Researcher: The target is the Mut7-C ubiquitin domain from Thermoflexus, and the binder is a nanobody of 112 residues. Both chains are numbered sequentially, so the nanobody numbers follow no antibody scheme.

Target sequence: MIEIHLYGDLRRYIGQEDPRQDAVALLPYRPGTTVAEALRDLGVPLEEARHIFINGLYDPEGMRRALREGDRIGVFPQNMTMPHIRLFAPRATREG
Starting nanobody: EVQLVESGGGLVQAGGSLRLSCVASGIDYSIKRMAWYRQPPGNERDWVATINTFGTNYADSVKGRFTVSRDNAKNTLYLQMNSLEPEDTATYYCWDIQQGIWGQGTLVTVSS

The predicted pose of the binder on its target:
């Protein structure tokens, strides 16, 4: 199972209007599926999905990364600011 | 506890139509965000369609032929399948995006 965690205005794409609750979409794991494909299947416009975190790590190429069973994906819009990004501070390491 | 039960599958000739149903059997549970997947014989499950707050989204292979809808009063998700092709032969599953649960599936066989 894959967890897609939507932040900011992206929360509307799964109808989570209560700001006290996490906006989490659950998708079945399917081998060969990328982050971009999962977002498209959910109906999240890819142009609004600016920053991708994979299992808590920022990934500047995250949209093209192949999903693995149990992945937790954080998806942030372009308009989120540094106080929120601090919780997901980027790691400048290459992950395969 | 929520359970999903698909129905409406069967044998149909190419060019025909079927309507699948997915009923959520849980007191005080209302379906919201749902998807259809299908598993062709001997293959992986493929995404077919999603219904969410903003509308619907379809796989390219079914766009224009399949329509997903829901009836909130009956707590039922539908998949209307038109212009069926032999390549649409599969077991069809509904998936609840918020609960992360599968239905048991319903078999659709499209003959030439």

Where does the nanobody sit?

Modeller: On three neighbouring patches of the target: a helical stretch at Arg12, Tyr13 and Ile14; a strand from Val24 to Leu27, leading into Pro28; and a second helical stretch at Arg40, Asp41 and Leu42. The binder's CDR2 covers the first and third, and its CDR3 runs along the strand. Structures and binding effects alike are computed here, not measured.

Researcher: Start with CDR2. Binder Phe54 packs on target Arg12 and Tyr13. May I ask whether the Phe54 to Val variant is predicted to bind the target less or more avidly than the parent sequence?

Modeller: More avidly, by a plain margin, so Val54 joins the parent sequence. Val54 still packs on Arg12 and Tyr13, and nearby Thr53 gains a side-chain hydrogen bond to the Arg12 backbone. Probably this spot has no need of a large aromatic ring.

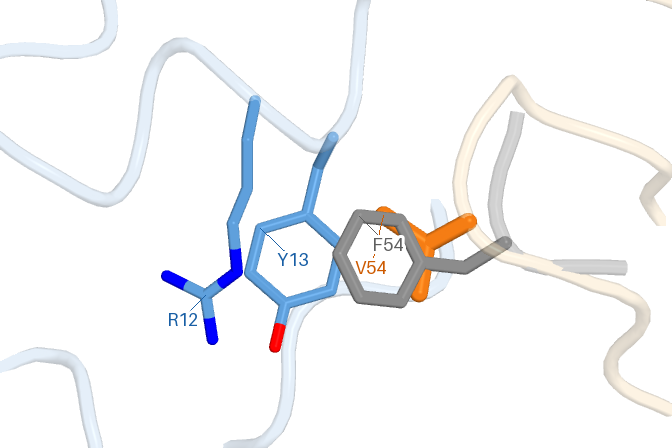
Phe54 to Val, with the old side chain in gray, the new one in orange and target residues Arg12 and Tyr13 in blue. The close-ups each come from a single predicted structure, whose polar contacts are dashed; the text counts only contacts that most of the models share.

Researcher: The next trial pairs Asn52 to Asp with Ile97 to Leu. Asn52 packs on target Tyr13 and its side chain hydrogen-bonds to the Leu42 backbone. Ile97, in CDR3, packs on Ala25 and Leu42 and pairs backbone to backbone with Leu26. Is the double swap likely to make the binder stickier toward the target?

Modeller: No, it is predicted to be far less sticky, and the parent sequence stays. The model finds no dependable placement for this variant, so there are no new contacts to interpret, and the pair alone can't say which swap does the harm.

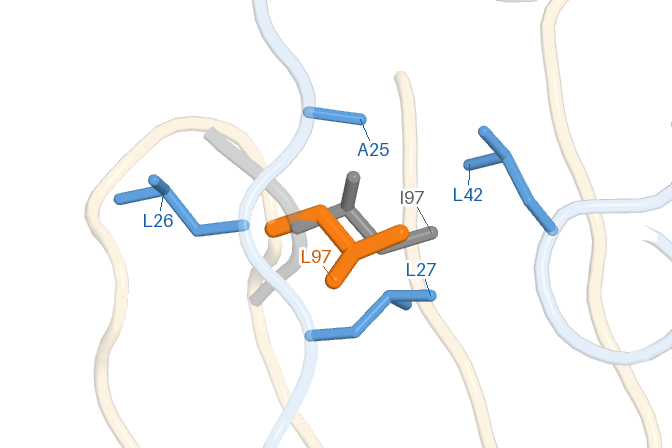
Ile97 to Leu, laid onto the earlier design's pose, with target residues Ala25, Leu26, Leu27 and Leu42.

Researcher: Thr53 to Ala, then. The Thr53 side chain hydrogen-bonds to the backbone of target Arg12, Tyr13 and Gly15, and packs on Gly15. Does losing that hydroxyl compromise predicted recognition?

Modeller: No, recognition plainly improves in the prediction, and Ala53 is carried forward. Ala53 packs on Tyr13 and Ile14, and its backbone hydrogen-bonds to that of Tyr13. A small nonpolar side chain may simply suit these neighbours better than a polar one.

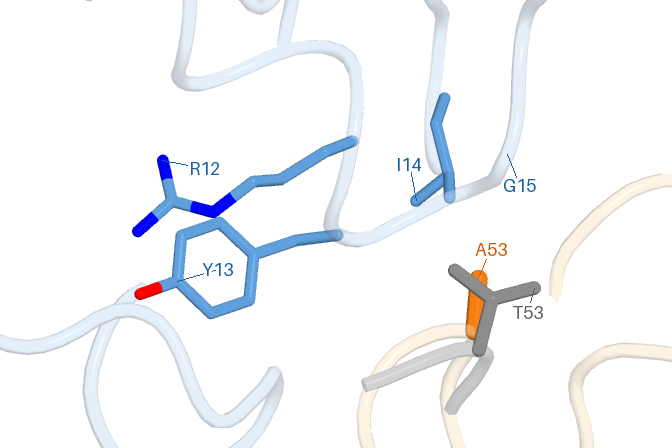
Thr53 to Ala, beside target residues Arg12, Tyr13, Ile14 and Gly15.

Researcher: Now two trims together: Val54 to Ala and Ile97 to Val. Val54 packs on Arg12 and Tyr13; Ile97 has the strand contacts already described. After both swaps, is the binder expected to bind more or less avidly?

Modeller: Far less avidly, it seems, so neither is kept. Ala54 reaches only Tyr13, and Val97 keeps Ala25 and the Leu26 backbone pairing but loses Leu42. Both swaps remove nonpolar bulk, which may explain the loss, though their shares can't be separated.

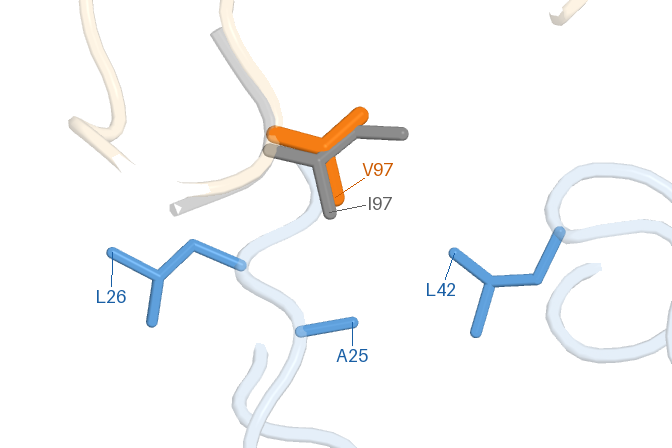
Ile97 to Val, with target residues Ala25, Leu26 and Leu42.

Researcher: Next, Thr50 to Tyr with Gly100 to Tyr. The Thr50 side chain hydrogen-bonds to the Asp41 backbone and packs on Leu42, while Gly100 only grazes Met1 and Leu26. Had the designers chosen this pair, would the binder be predicted to hold the target more firmly?

Modeller: No, much less firmly, and the parent sequence is unchanged. Again the model settles on no dependable placement. Two large rings replacing two small residues may be too much bulk, but which one matters more is unresolved.

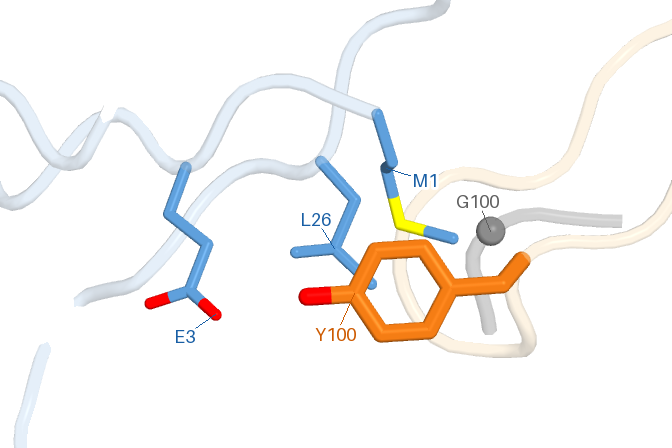
Gly100 to Tyr, laid onto the earlier design's pose, near target residues Met1, Glu3 and Leu26.

Researcher: What about Ala53 to Thr together with Val54 to Pro? Ala53 packs on Tyr13 and Ile14 and pairs with the Tyr13 backbone; Val54 packs on Arg12 and Tyr13. Might this variant be expected to bind more poorly?

Modeller: Yes, far poorer binding is expected, and both swaps are dropped. Thr53 has only passing contact with Arg12, Ile14 and Gly15, Pro54 keeps Tyr13 alone, and Asn52 loses its packing on Tyr13. Thr53 already looks inferior to Ala53 from the earlier single swap; how much Pro54 adds is unclear.

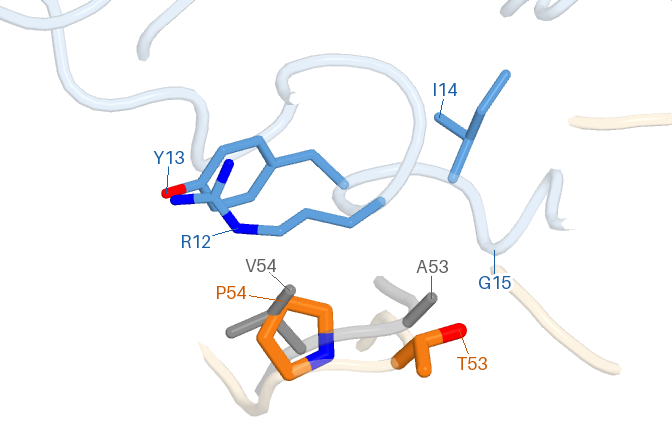
Ala53 to Thr and Val54 to Pro, with target residues Arg12, Tyr13, Ile14 and Gly15.

Researcher: Gln99, in CDR3, brushes Leu26 and little else. Is the Gln99 to Phe variant predicted to bind less or more avidly than the parent sequence?

Modeller: About equally avidly, so the parent sequence stands. Phe99 also just brushes Leu26. A larger nonpolar side chain probably gains little where it finds so little to touch.

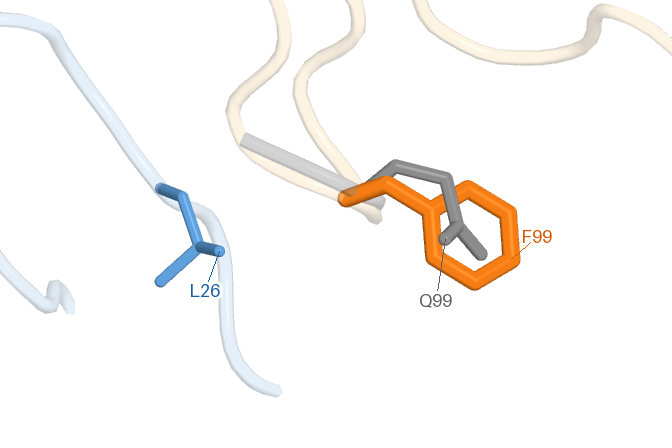
Gln99 to Phe, beside target residue Leu26.

Researcher: Asn52 comes up again, this time alone, as Asn52 to Thr. It packs on Tyr13 and bonds through its side chain to the Leu42 backbone. Is Thr likely to be stickier?

Modeller: No, it is predicted to be plainly less sticky, and Asn52 stays. Thr52 hydrogen-bonds to the Tyr13 backbone instead, giving up Leu42. Nearby, Trp47 loses its hydrogen bond to the Asp41 backbone, Thr50 its packing on Leu42, and Ala53 its pairing with Tyr13. The shorter side chain probably can't replace what Asn52 does.

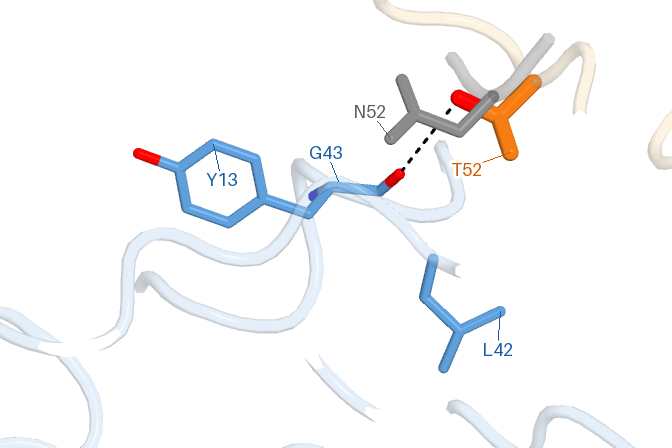
Asn52 to Thr, with target residues Tyr13, Leu42 and Gly43.

Researcher: Gly100 to Glu puts a charge where glycine merely skims Met1 and Leu26. Does that compromise predicted recognition?

Modeller: Yes, severely, so Gly100 is retained. Glu100 packs on Met1, but Ile97 loses its packing on Ala25. A bulky, charged group beside nonpolar Met1 is a plausible cause.

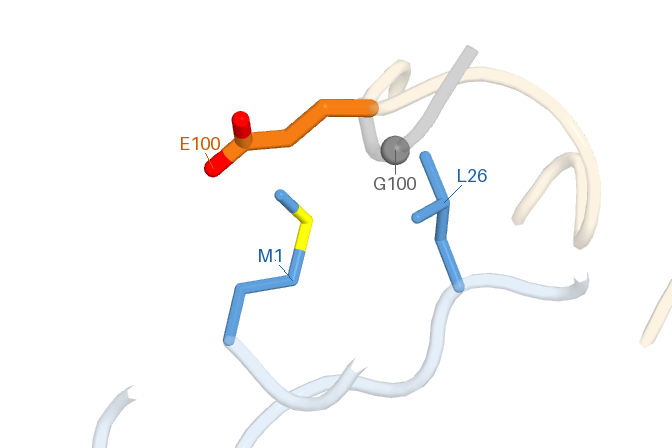
Gly100 to Glu, near target residues Met1 and Leu26.

Researcher: The Asn57 side chain hydrogen-bonds to the Arg40 backbone, and the residue packs on Gly43. After Asn57 to Gly, is the binder expected to bind more or less avidly?

Modeller: Apparently neither; predicted binding looks unchanged, and the parent sequence keeps Asn57. Gly57 makes no lasting contact. Elsewhere, Tyr37 gains a side-chain hydrogen bond to Asp41, and the Arg45 backbone gains one to Arg30, which may offset the loss.

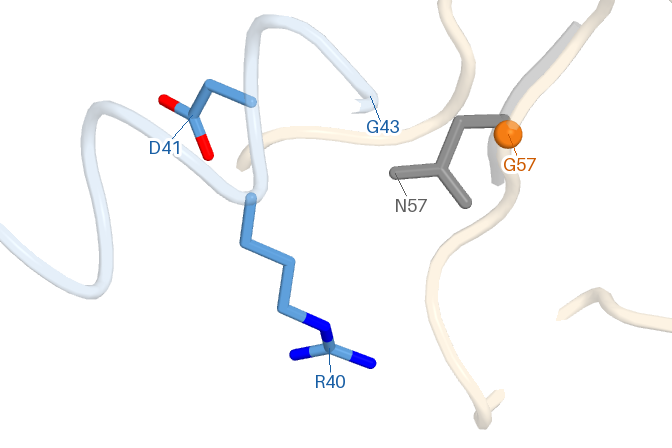
Asn57 to Gly, with target residues Arg40, Asp41 and Gly43.

Researcher: Back to Ile97, which packs on Ala25 and Leu42 and pairs with the Leu26 backbone. Had the designers chosen Ile97 to Pro, would the predicted hold be firmer?

Modeller: No, plainly less firm, and Ile97 remains. Pro97 keeps the backbone pairing with Leu26 but loses the packing on both Ala25 and Leu42. That suggests the backbone bond alone isn't enough here.

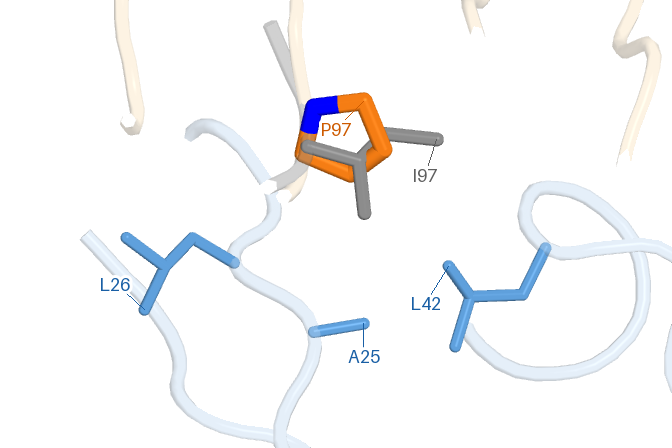
Ile97 to Pro, with target residues Ala25, Leu26 and Leu42.

Researcher: Val54 to Gln swaps a nonpolar side chain for a polar one over Arg12 and Tyr13. Might it be expected to bind more poorly?

Modeller: No; predicted binding is similar, and Val54 stays. Gln54 still packs on both residues and adds a side-chain hydrogen bond to the Arg12 backbone. Retained packing may matter more here than polarity.

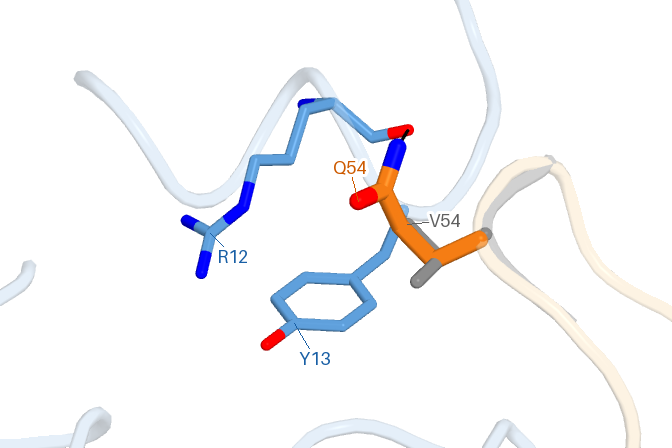
Val54 to Gln, with target residues Arg12 and Tyr13.

Researcher: Ile97 to Leu now appears by itself, with the same packing on Ala25 and Leu42 at stake. Is it predicted to bind less or more avidly than the parent sequence?

Modeller: About equally avidly, so Ile97 is kept. Leu97 holds the Leu26 pairing and packs on Leu27 and Leu42 instead of Ala25 and Leu42, one nonpolar contact traded for another. It also makes Asp52 the likelier culprit in the earlier failed pair.

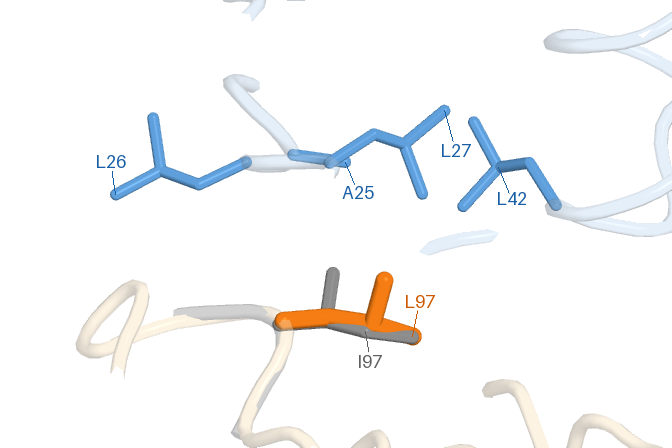
Ile97 to Leu, with target residues Ala25, Leu26, Leu27 and Leu42.

Researcher: Another pair: Arg33 to Tyr and Trp95 to Met. Arg33, in CDR1, packs on Ile14 and hydrogen-bonds through its side chain to that residue's backbone. Trp95 packs on Met1, Leu26, Leu27 and Pro28, with a side-chain hydrogen bond to the Leu26 backbone. Is the double variant likely to be stickier?

Modeller: No, stickiness is predicted to be about the same, and the parent sequence holds. Tyr33 packs on Ile14 and Gly15; Met95 keeps Met1, Leu26 and Pro28. Both hydrogen bonds disappear, yet most of the nonpolar contact survives, which may be why the pair holds level.

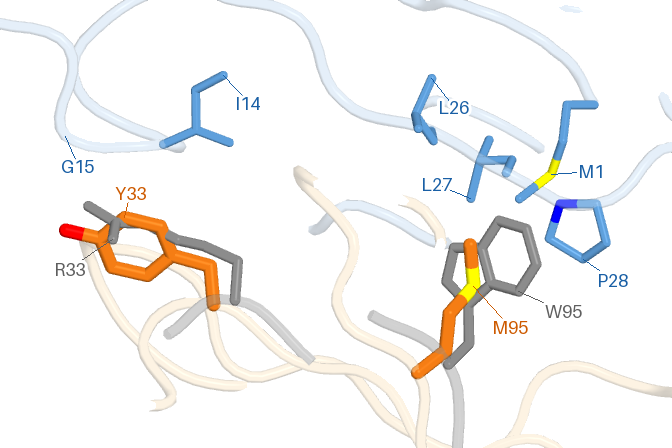
Arg33 to Tyr and Trp95 to Met, with target residues Met1, Ile14, Gly15, Leu26, Leu27 and Pro28.

Researcher: Now Ala53 to Val with Ile97 to Tyr. Ala53 sits on Tyr13 and Ile14, Ile97 on Ala25 and Leu42. Does this pair compromise predicted recognition?

Modeller: Yes, plainly, and neither swap is kept. Val53 packs only on Gly15 and loses its backbone pairing with Tyr13. Tyr97 packs on Leu27 and Leu42 and adds a side-chain hydrogen bond to the Asp41 backbone. The lost contacts at 53 may outweigh that gain, but the pair doesn't prove it.

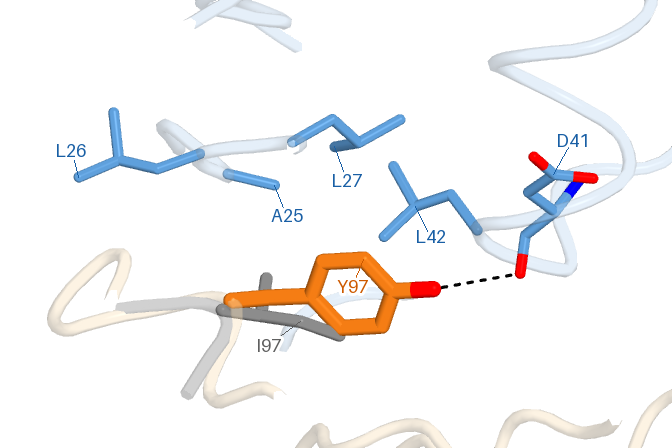
Ile97 to Tyr, with target residues Ala25, Leu26, Leu27, Asp41 and Leu42.

Researcher: And Ala53 to Leu with Ile97 to Phe, at the same two positions and against the same contacts? Is binding expected to be more or less avid?

Modeller: Apparently neither; predicted binding looks unchanged, and the parent sequence stays. Leu53 keeps Tyr13, its backbone pairing and Ile14, and adds Gly15. Phe97 keeps the Leu26 pairing and packs on Leu27 and Leu42. Larger nonpolar groups seem tolerable when those contacts persist.

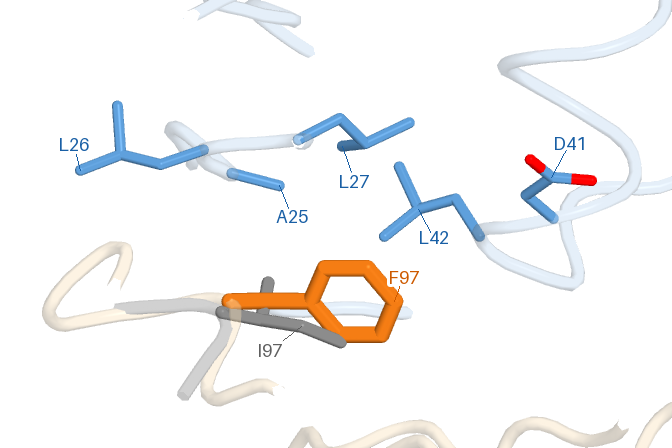
Ile97 to Phe, with target residues Ala25, Leu26, Leu27, Asp41 and Leu42.

Researcher: Next, Arg33 to Ala with Gln98 to Val. Arg33 packs on Ile14 and bonds to its backbone; Gln98, in CDR3, just skims Leu26. Had the designers chosen this pair, would the binder be predicted to hold on more firmly?

Modeller: Yes, plainly more firmly, and both swaps enter the parent sequence. Ala33 still packs on Ile14 without the hydrogen bond, and Val98 lies lightly against Ile14, Val24 and Leu26. Nonpolar side chains may suit these nonpolar neighbours, but the pair doesn't show which swap helps.

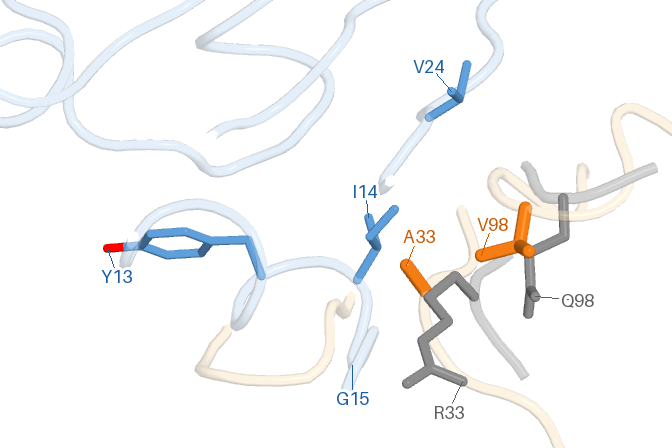
Arg33 to Ala and Gln98 to Val, with target residues Tyr13, Ile14, Gly15 and Val24.

Researcher: Which design is the overall best?

Modeller: This last one, carrying Ala33, Ala53, Val54 and Val98. It is predicted to bind far better than the starting nanobody.

Best design: EVQLVESGGGLVQAGGSLRLSCVASGIDYSIKAMAWYRQPPGNERDWVATINAVGTNYADSVKGRFTVSRDNAKNTLYLQMNSLEPEDTATYYCWDIVQGIWGQGTLVTVSS

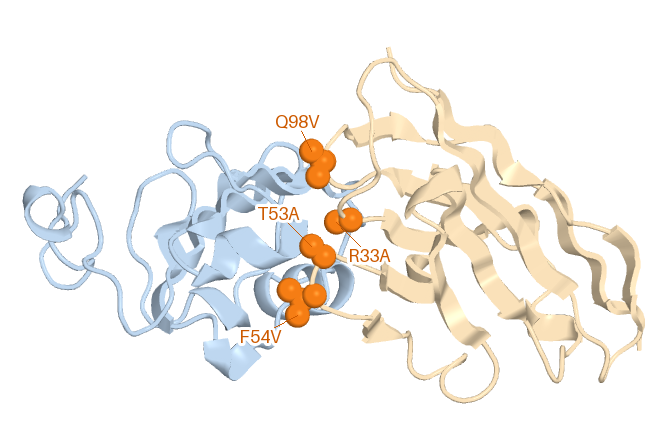
The whole complex, target in pale blue and binder in pale orange, with the side chains changed from the start shown as orange spheres.

Researcher: So what does this target want from a binder?

Modeller: The predictions favor compact, nonpolar CDR2 contacts over Arg12, Tyr13 and Ile14. At 54, Val does better than Phe and Gln matches it, while Ala and Pro appear only in failing pairs. At 53, Ala does better than Thr; Leu is tolerated alongside Phe97.

Asn52 is worth keeping for its hold on Tyr13 and Leu42: Thr is worse, and Asp is the likely cause of a failed pair. Thr50 bonds to the Asp41 backbone, but its one replacement, Tyr, is tested only in a pair.

Along the strand, 97 favors a nonpolar side chain that packs beside Leu26, such as Ile or Leu, and Pro is best avoided. Trp95 covers Leu26 to Pro28, though Met may serve. Position 100 favors glycine: Glu is very costly, and Tyr appears only in a failed pair. Ala33 and Val98 look favorable together, their separate shares unknown. Positions 57 and 99 seem forgiving, at least to the one swap tried at each.